The target was chorismate mutase from Cyanophyceae.

Target sequence: MTVRAIRGATTATDDSAIAIQEATYELLDIIEARNHDVLYLPDVVSVIFSVTHDLRQIFPAATARHRPGWENIPLLDVQQMYVKQGLPKCIRCLIQFNTLDPALKVHHVYLHQAKGLRPDWG

Starting minibinder sequence: GHDDEDDELLRVLRIRIRRLARRARKTDDEAEKEHFARQAAYTALQMAKLGDDDPEAAYALLRALFGDGDLALFKLR

Computed backbone of the complex, before any changes:
């Protein structure tokens, strides 16, 4: 048994609860779709979301909890460290899960303005 | 949630379900298409429950978004 991880990031269109919720849903929808072969939700250990300081209206974890299969996943929202010239309105996530296959290929997901963070993973 | 949170969630889910339908039409990967369609079906049923509507309203919404030709994609599970 080993732990593997999927990294994701996106941007919200503005600092509204609706925009943050939609951006979180979109990111997680695409992560699950692109990792449908490898991501088994009961094996998820935890999910960490980080948000930049310009997103203040709602926690991404509050959105994630509404998703089927996410009801019992430990979720944590953290403040993204401020870095000069860092990407604004950014939601990042890290999904850690158990697997029996340490060579498992995962698909990281970078959306909208966050594509510039890892253009090779796009 | 409560009444105000339910209304906000309904608005978000309406945006989400339209995006799921668009993604399902755009992808060339059949497994991804099935995944987006299942999430849309779950979302439509969730919206019906939050709105205190009949489940048939959810199926009508799915037909409007996906058309009749993709009915097999609405397998729930």

All structures and outcomes here came from a structure prediction model, not from measurement, and real binding may differ.

## Variant 1: I15E

With I15E, predicted binding deteriorated sharply from the starting design. I15, in the binder's first helix, had rested against target E22, and the model could not place the variant reliably. Setting one acid beside another probably traded a nonpolar contact for repulsion.

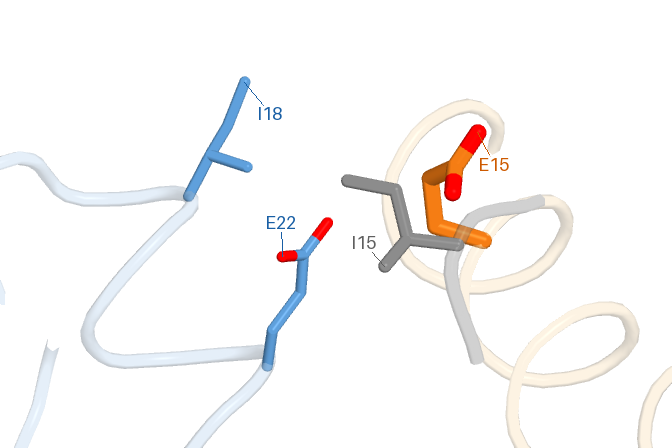
I15E near target I18 and E22, with the old side chain gray, the new one orange and target residues blue. Only one of the repeated predictions is pictured each time, with dashes for its possible hydrogen bonds; some don't hold up in repeat predictions, and the text doesn't count them.

## Variant 2: R16E + A31V

The R16E + A31V mutant looked like a large step backward in the prediction. In the first helix, R16 had lain against target Y25 and formed a salt bridge with target D29; in the second, A31 had touched target H36. No dependable binding arrangement emerged. Charge reversal opposite the aspartate was a plausible cause, but the substitutions were not tested separately.

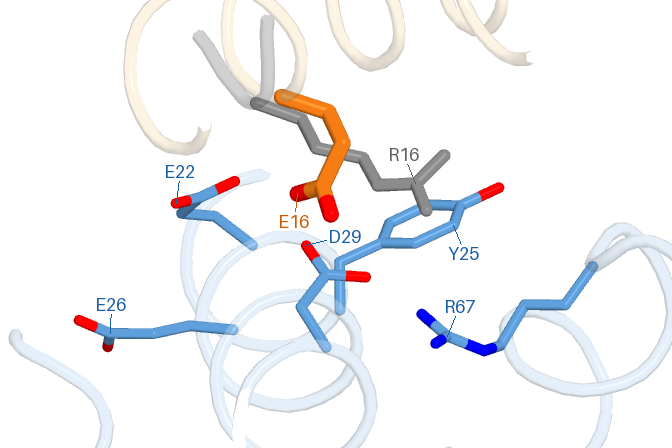
R16E, overlaid on the earlier pose, near target Y25, D29 and R67.

## Variant 3: H35K

The H35K variant was predicted to bind far less tightly than the running best. H35, in the second helix, had leaned on target E32 and A33. Lysine would seem to suit a neighboring glutamate, yet the binder's placement became uncertain, for reasons the contacts did not reveal.

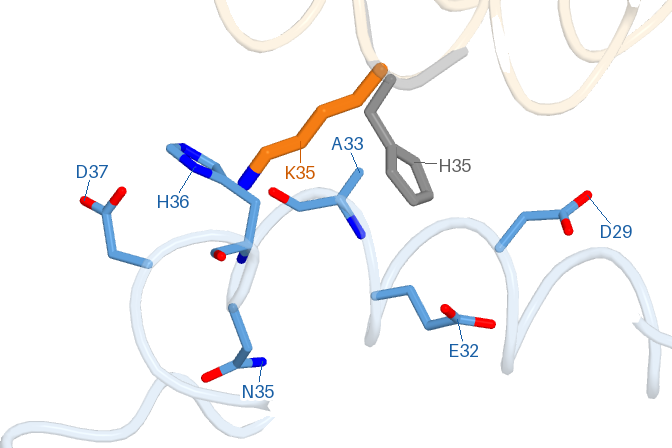
H35K, overlaid on the earlier pose, near target E32 and A33.

## Variant 4: A31G

Per the model, A31G probably enhanced recognition of the target. Glycine only brushed target H36, where alanine had made fuller contact, while binder E32 gained a contact with target R34. Removing the methyl group may have let the second helix settle more comfortably. This variant became the running best.

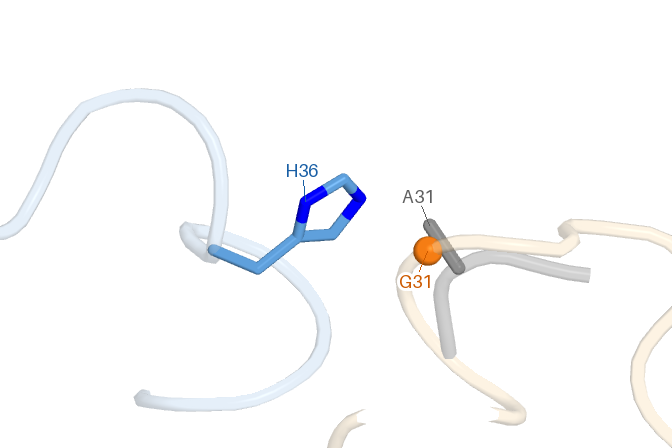
A31G beside target H36.

## Variant 5: I15R

I15R made predicted binding much worse than in the running best. Arginine could in principle have paired with target E22, but the model found no convincing complex. Isoleucine's fit against that glutamate may have mattered more than an opposite charge.

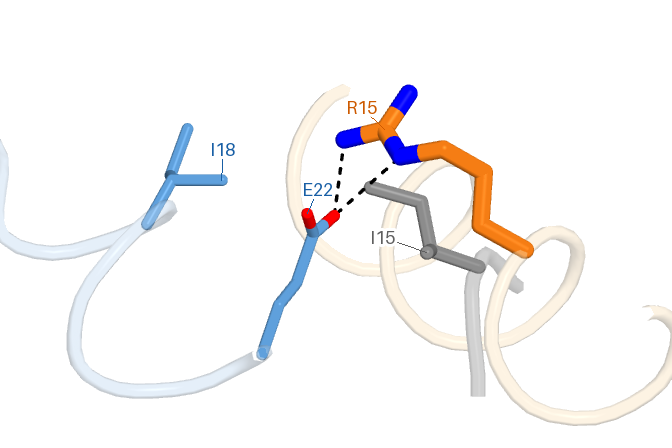
I15R near target I18 and E22.

## Variant 6: V12A

The V12A mutant looked like a major setback in the model. Valine, in the first helix, had nestled among target I18, Q21 and Y25. Alanine merely grazed target E22, and binder E8 lost its hydrogen bond to target Q21. A lone methyl group was probably too small to fill the site.

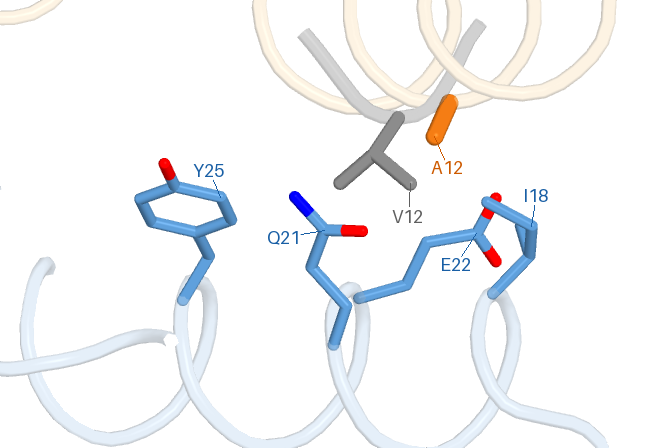
V12A among target I18, Q21, E22 and Y25.

## Variant 7: R16K

The R16K variant was expected to bind much more weakly than the running best. Although the positive charge remained, the binder no longer docked convincingly. Arginine's flat, longer-reaching guanidinium group may have been needed to lie against target Y25 while pairing with target D29.

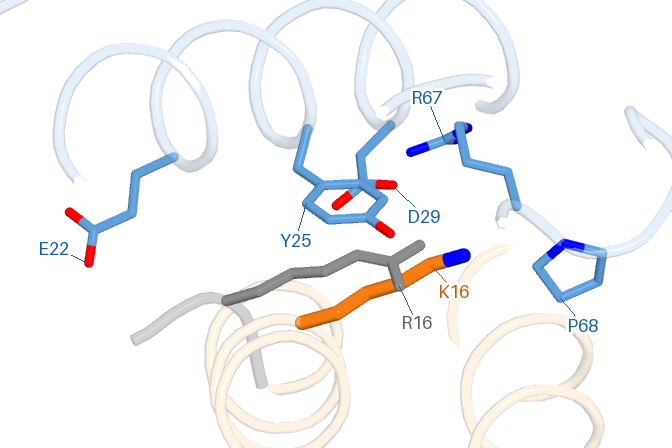
R16K near target Y25, D29 and R67.

## Variant 8: D29Y

According to the model, D29Y probably impaired recognition severely. The binder's D29, in the loop between the first two helices, had hydrogen-bonded to target H36, whereas tyrosine found no lasting partner. Binder E8 lost its bond to target Q21, and binder E32 parted from target A33. New contacts from binder Q39 to the target's D29 evidently did not compensate.

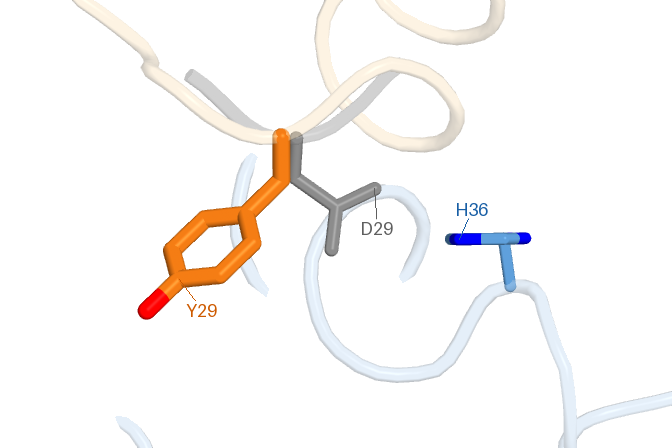
Binder D29Y beside target H36.

## Variant 9: I15L

With I15L, predicted binding fell below that of the running best. Leucine still met target E22, but the hydrogen bond from binder E8 to target Q21 disappeared. Since the two side chains are equal in size, their different branching may have altered how the helix sat.

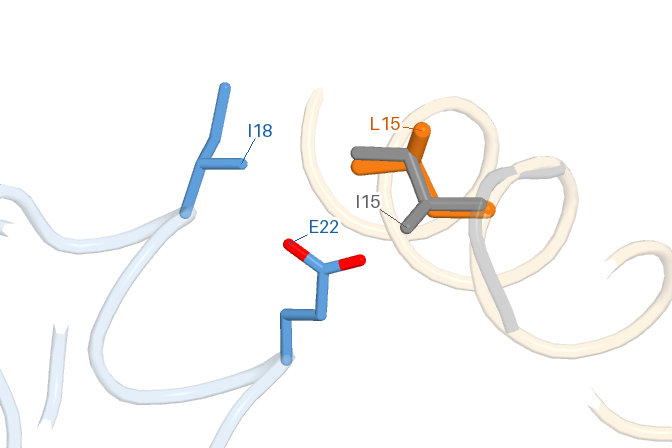
I15L near target I18 and E22.

## Variant 10: V12L

The modelled V12L mutant was a long step backward. Leucine kept target Q21 and Y25 but exchanged target I18 for E22. Binder L13 also came away from target Y25, and binder E8 lost its bond to Q21. Together with V12A, this suggested a site closely matched to valine's size.

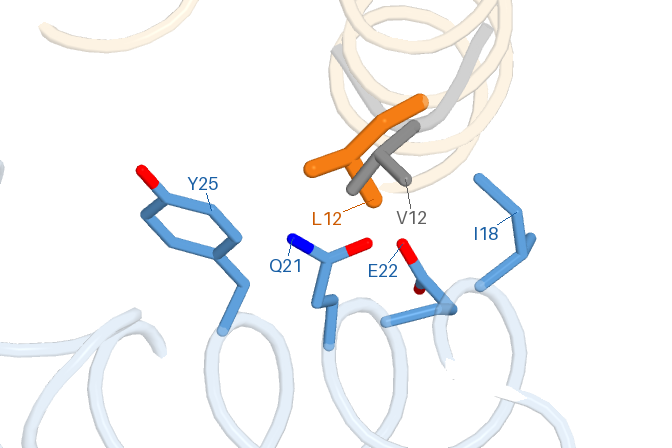
V12L among target I18, Q21, E22 and Y25.

## Variant 11: F36Y

The F36Y variant was predicted to bind about as tightly as the running best, and was not kept. Phenylalanine, in the second helix, had covered target I30 and A33; tyrosine retained only A33. An aromatic ring apparently sufficed. The bond from binder E8 to target Q21 vanished here too, so its loss alone need not have explained earlier declines.

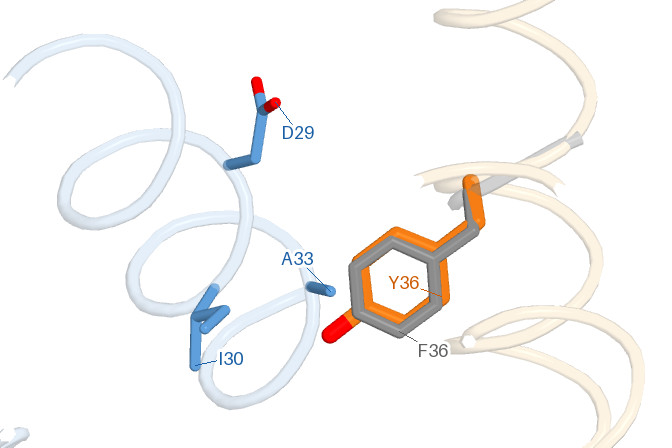
F36Y near target I30 and A33.

## Variant 12: I15F + H35Y

Per the model, I15F + H35Y probably left recognition intact, and the running best stayed unchanged. F15 contacted target I18 instead of E22. Y35 kept histidine's contacts, reached target D29, and hydrogen-bonded to target E32 and R67. A gain at one position might have offset a loss at the other, but neither was tested alone.

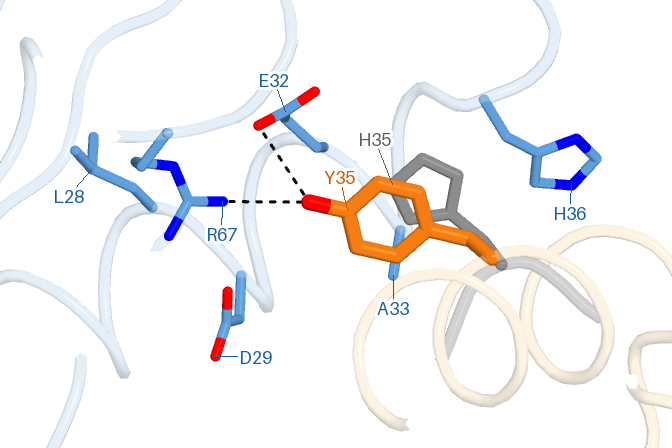
H35Y near target D29, E32, A33 and R67.

## Variant 13: F36R

With F36R, predicted binding deteriorated steeply. The ring that had covered target I30 and A33 was gone, and no reliable complex remained. This nonpolar patch had tolerated tyrosine but probably offered a charged side chain little in return for shedding its water.

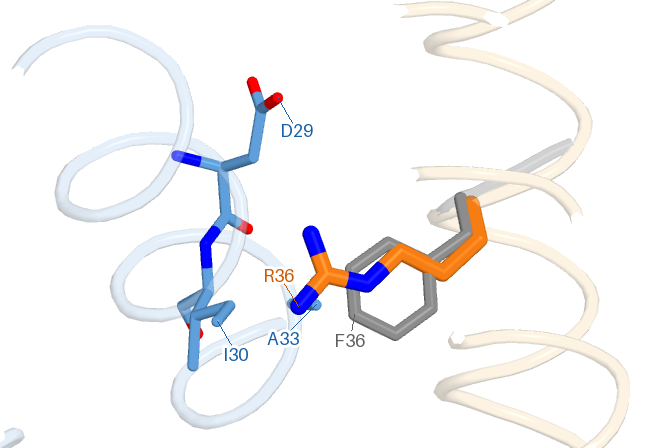
F36R, overlaid on the earlier pose, near target I30 and A33.

## Variant 14: E32R

The E32R mutant looked far worse in the prediction. The binder's E32, in the second helix, had sat against target A33 and R34, and the variant could not be positioned with any certainty. Bringing a positive charge up to the target's arginine probably caused repulsion.

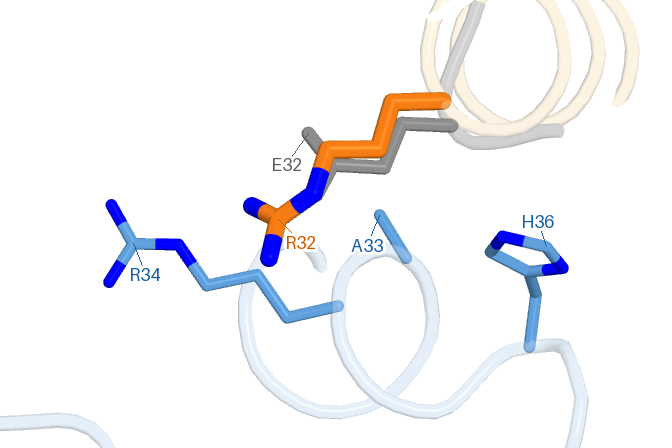
Binder E32R, overlaid on the earlier pose, near target A33 and R34.

## Variant 15: L9Q

The L9Q variant was predicted to bind more tightly than the running best, and replaced it. Leucine, in the first helix, had only skimmed target Q21 and Y25, and glutamine skimmed just Q21. A polar side chain may have suited this edge of the interface, though such faint contacts explained little.

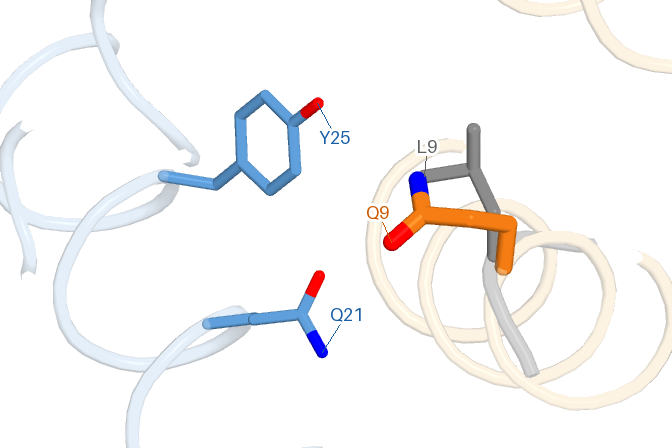
L9Q near target Q21 and Y25.

## Variant 16: I15R

Per the model, I15R probably impaired recognition again, now alongside A31G and L9Q, though less drastically. This time arginine formed a salt bridge with target E22. However, binder V12 lost target Q21 and Y25, and binder R19 lost its salt bridge to target D29. The new ion pair seemed to cost more than it supplied.

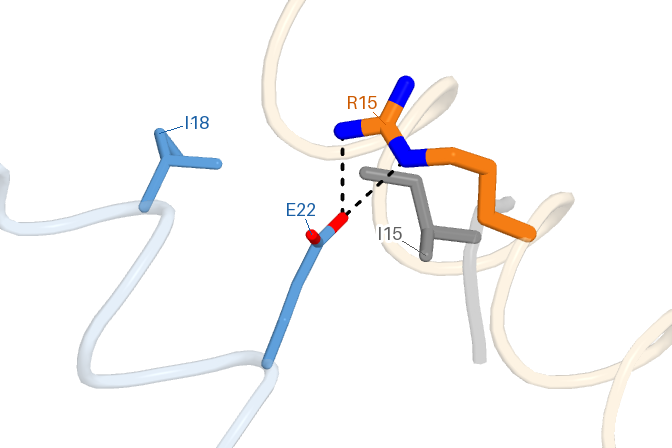
I15R beside target I18 and E22.

## Variant 17: R23N + H35K

With R23N + H35K, predicted binding improved, giving a new running best. R23, in the first helix, had paired with target E26 and touched I30, but lay near the like-charged target R34. Asparagine gave up the salt bridge, removed that possible repulsion and only grazed I30. K35 kept histidine's contacts with target E32 and A33, while binder Q39 met target D29 and hydrogen-bonded to its backbone.

H35K alone had fared very poorly in the starting design. Because A31G and L9Q had also been added since, neither new substitution could be given the credit.

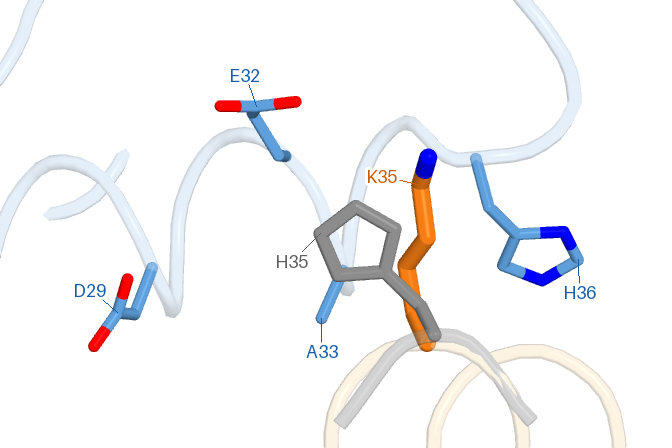
H35K near target D29, E32, A33 and H36.

## Variant 18: A24T

The A24T mutant looked like a severe loss in the model. Neither residue at this first-helix position held a contact with the target, yet the binder's placement changed. Threonine, bulkier and less favorable in helices, may have disturbed the binder's own structure.

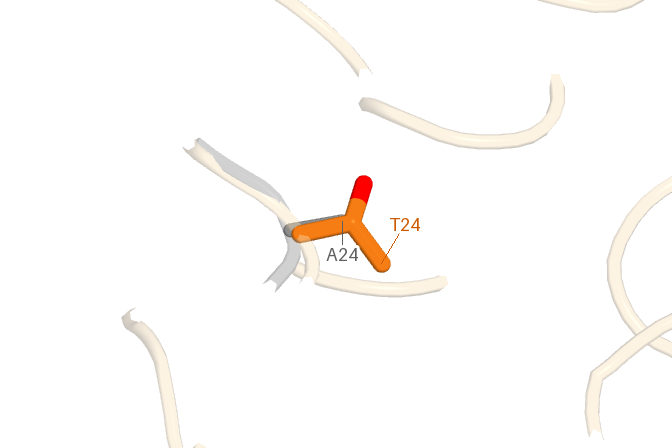
A24T with the two binders overlaid and no target residue near enough to draw.

## Variant 19: E30I

The E30I variant was expected to bind about as tightly as the running best, and was not carried forward. Neither side chain, at the start of the second helix, engaged the target consistently, which probably explained the indifference.

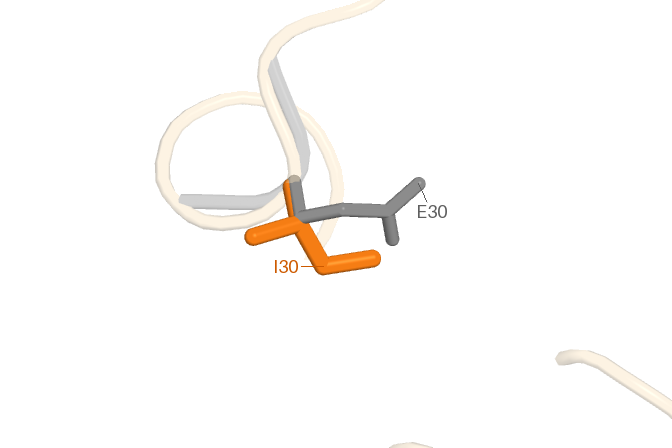
E30I, with no target residue near enough to draw.

## What the target favored

The best design combined L9Q + R23N + A31G + H35K. It was predicted to bind far better than the start, with a confidently modelled interface in which binder Q9 now hydrogen-bonded to target Q21.

Final sequence: GHDDEDDEQLRVLRIRIRRLARNARKTDDEGEKEKFARQAAYTALQMAKLGDDDPEAAYALLRALFGDGDLALFKLR

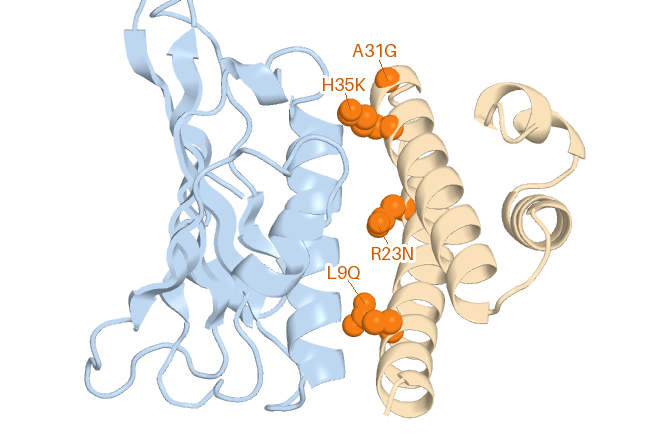
The final complex, with the target pale blue, the binder pale orange and side chains that differ from the start as orange spheres.

In the binder's first helix, the predictions favored valine at 12 against target I18, Q21 and Y25, isoleucine at 15 against target E22, and arginine at 16 spanning target Y25 and D29. Binder R19, never varied, added salt bridges to target E22 and D29. Glutamine was preferred to leucine at 9.

Farther along the binder, they favored aspartate at 29 for target H36, glycine at 31, glutamate at 32 beside target R34, and an aromatic ring at 36 over the target's I30 and A33 patch. N23 and K35 were supported only as a pair, in the presence of Q9 and G31.

The predictions argued against resizing V12, putting either charge at 15, replacing R16 even with lysine, introducing arginine at 32 or 36, and placing tyrosine at 29 or threonine at 24. Although the target presented many acidic residues, the model favored side chains that fitted their sites over simply adding positive charge.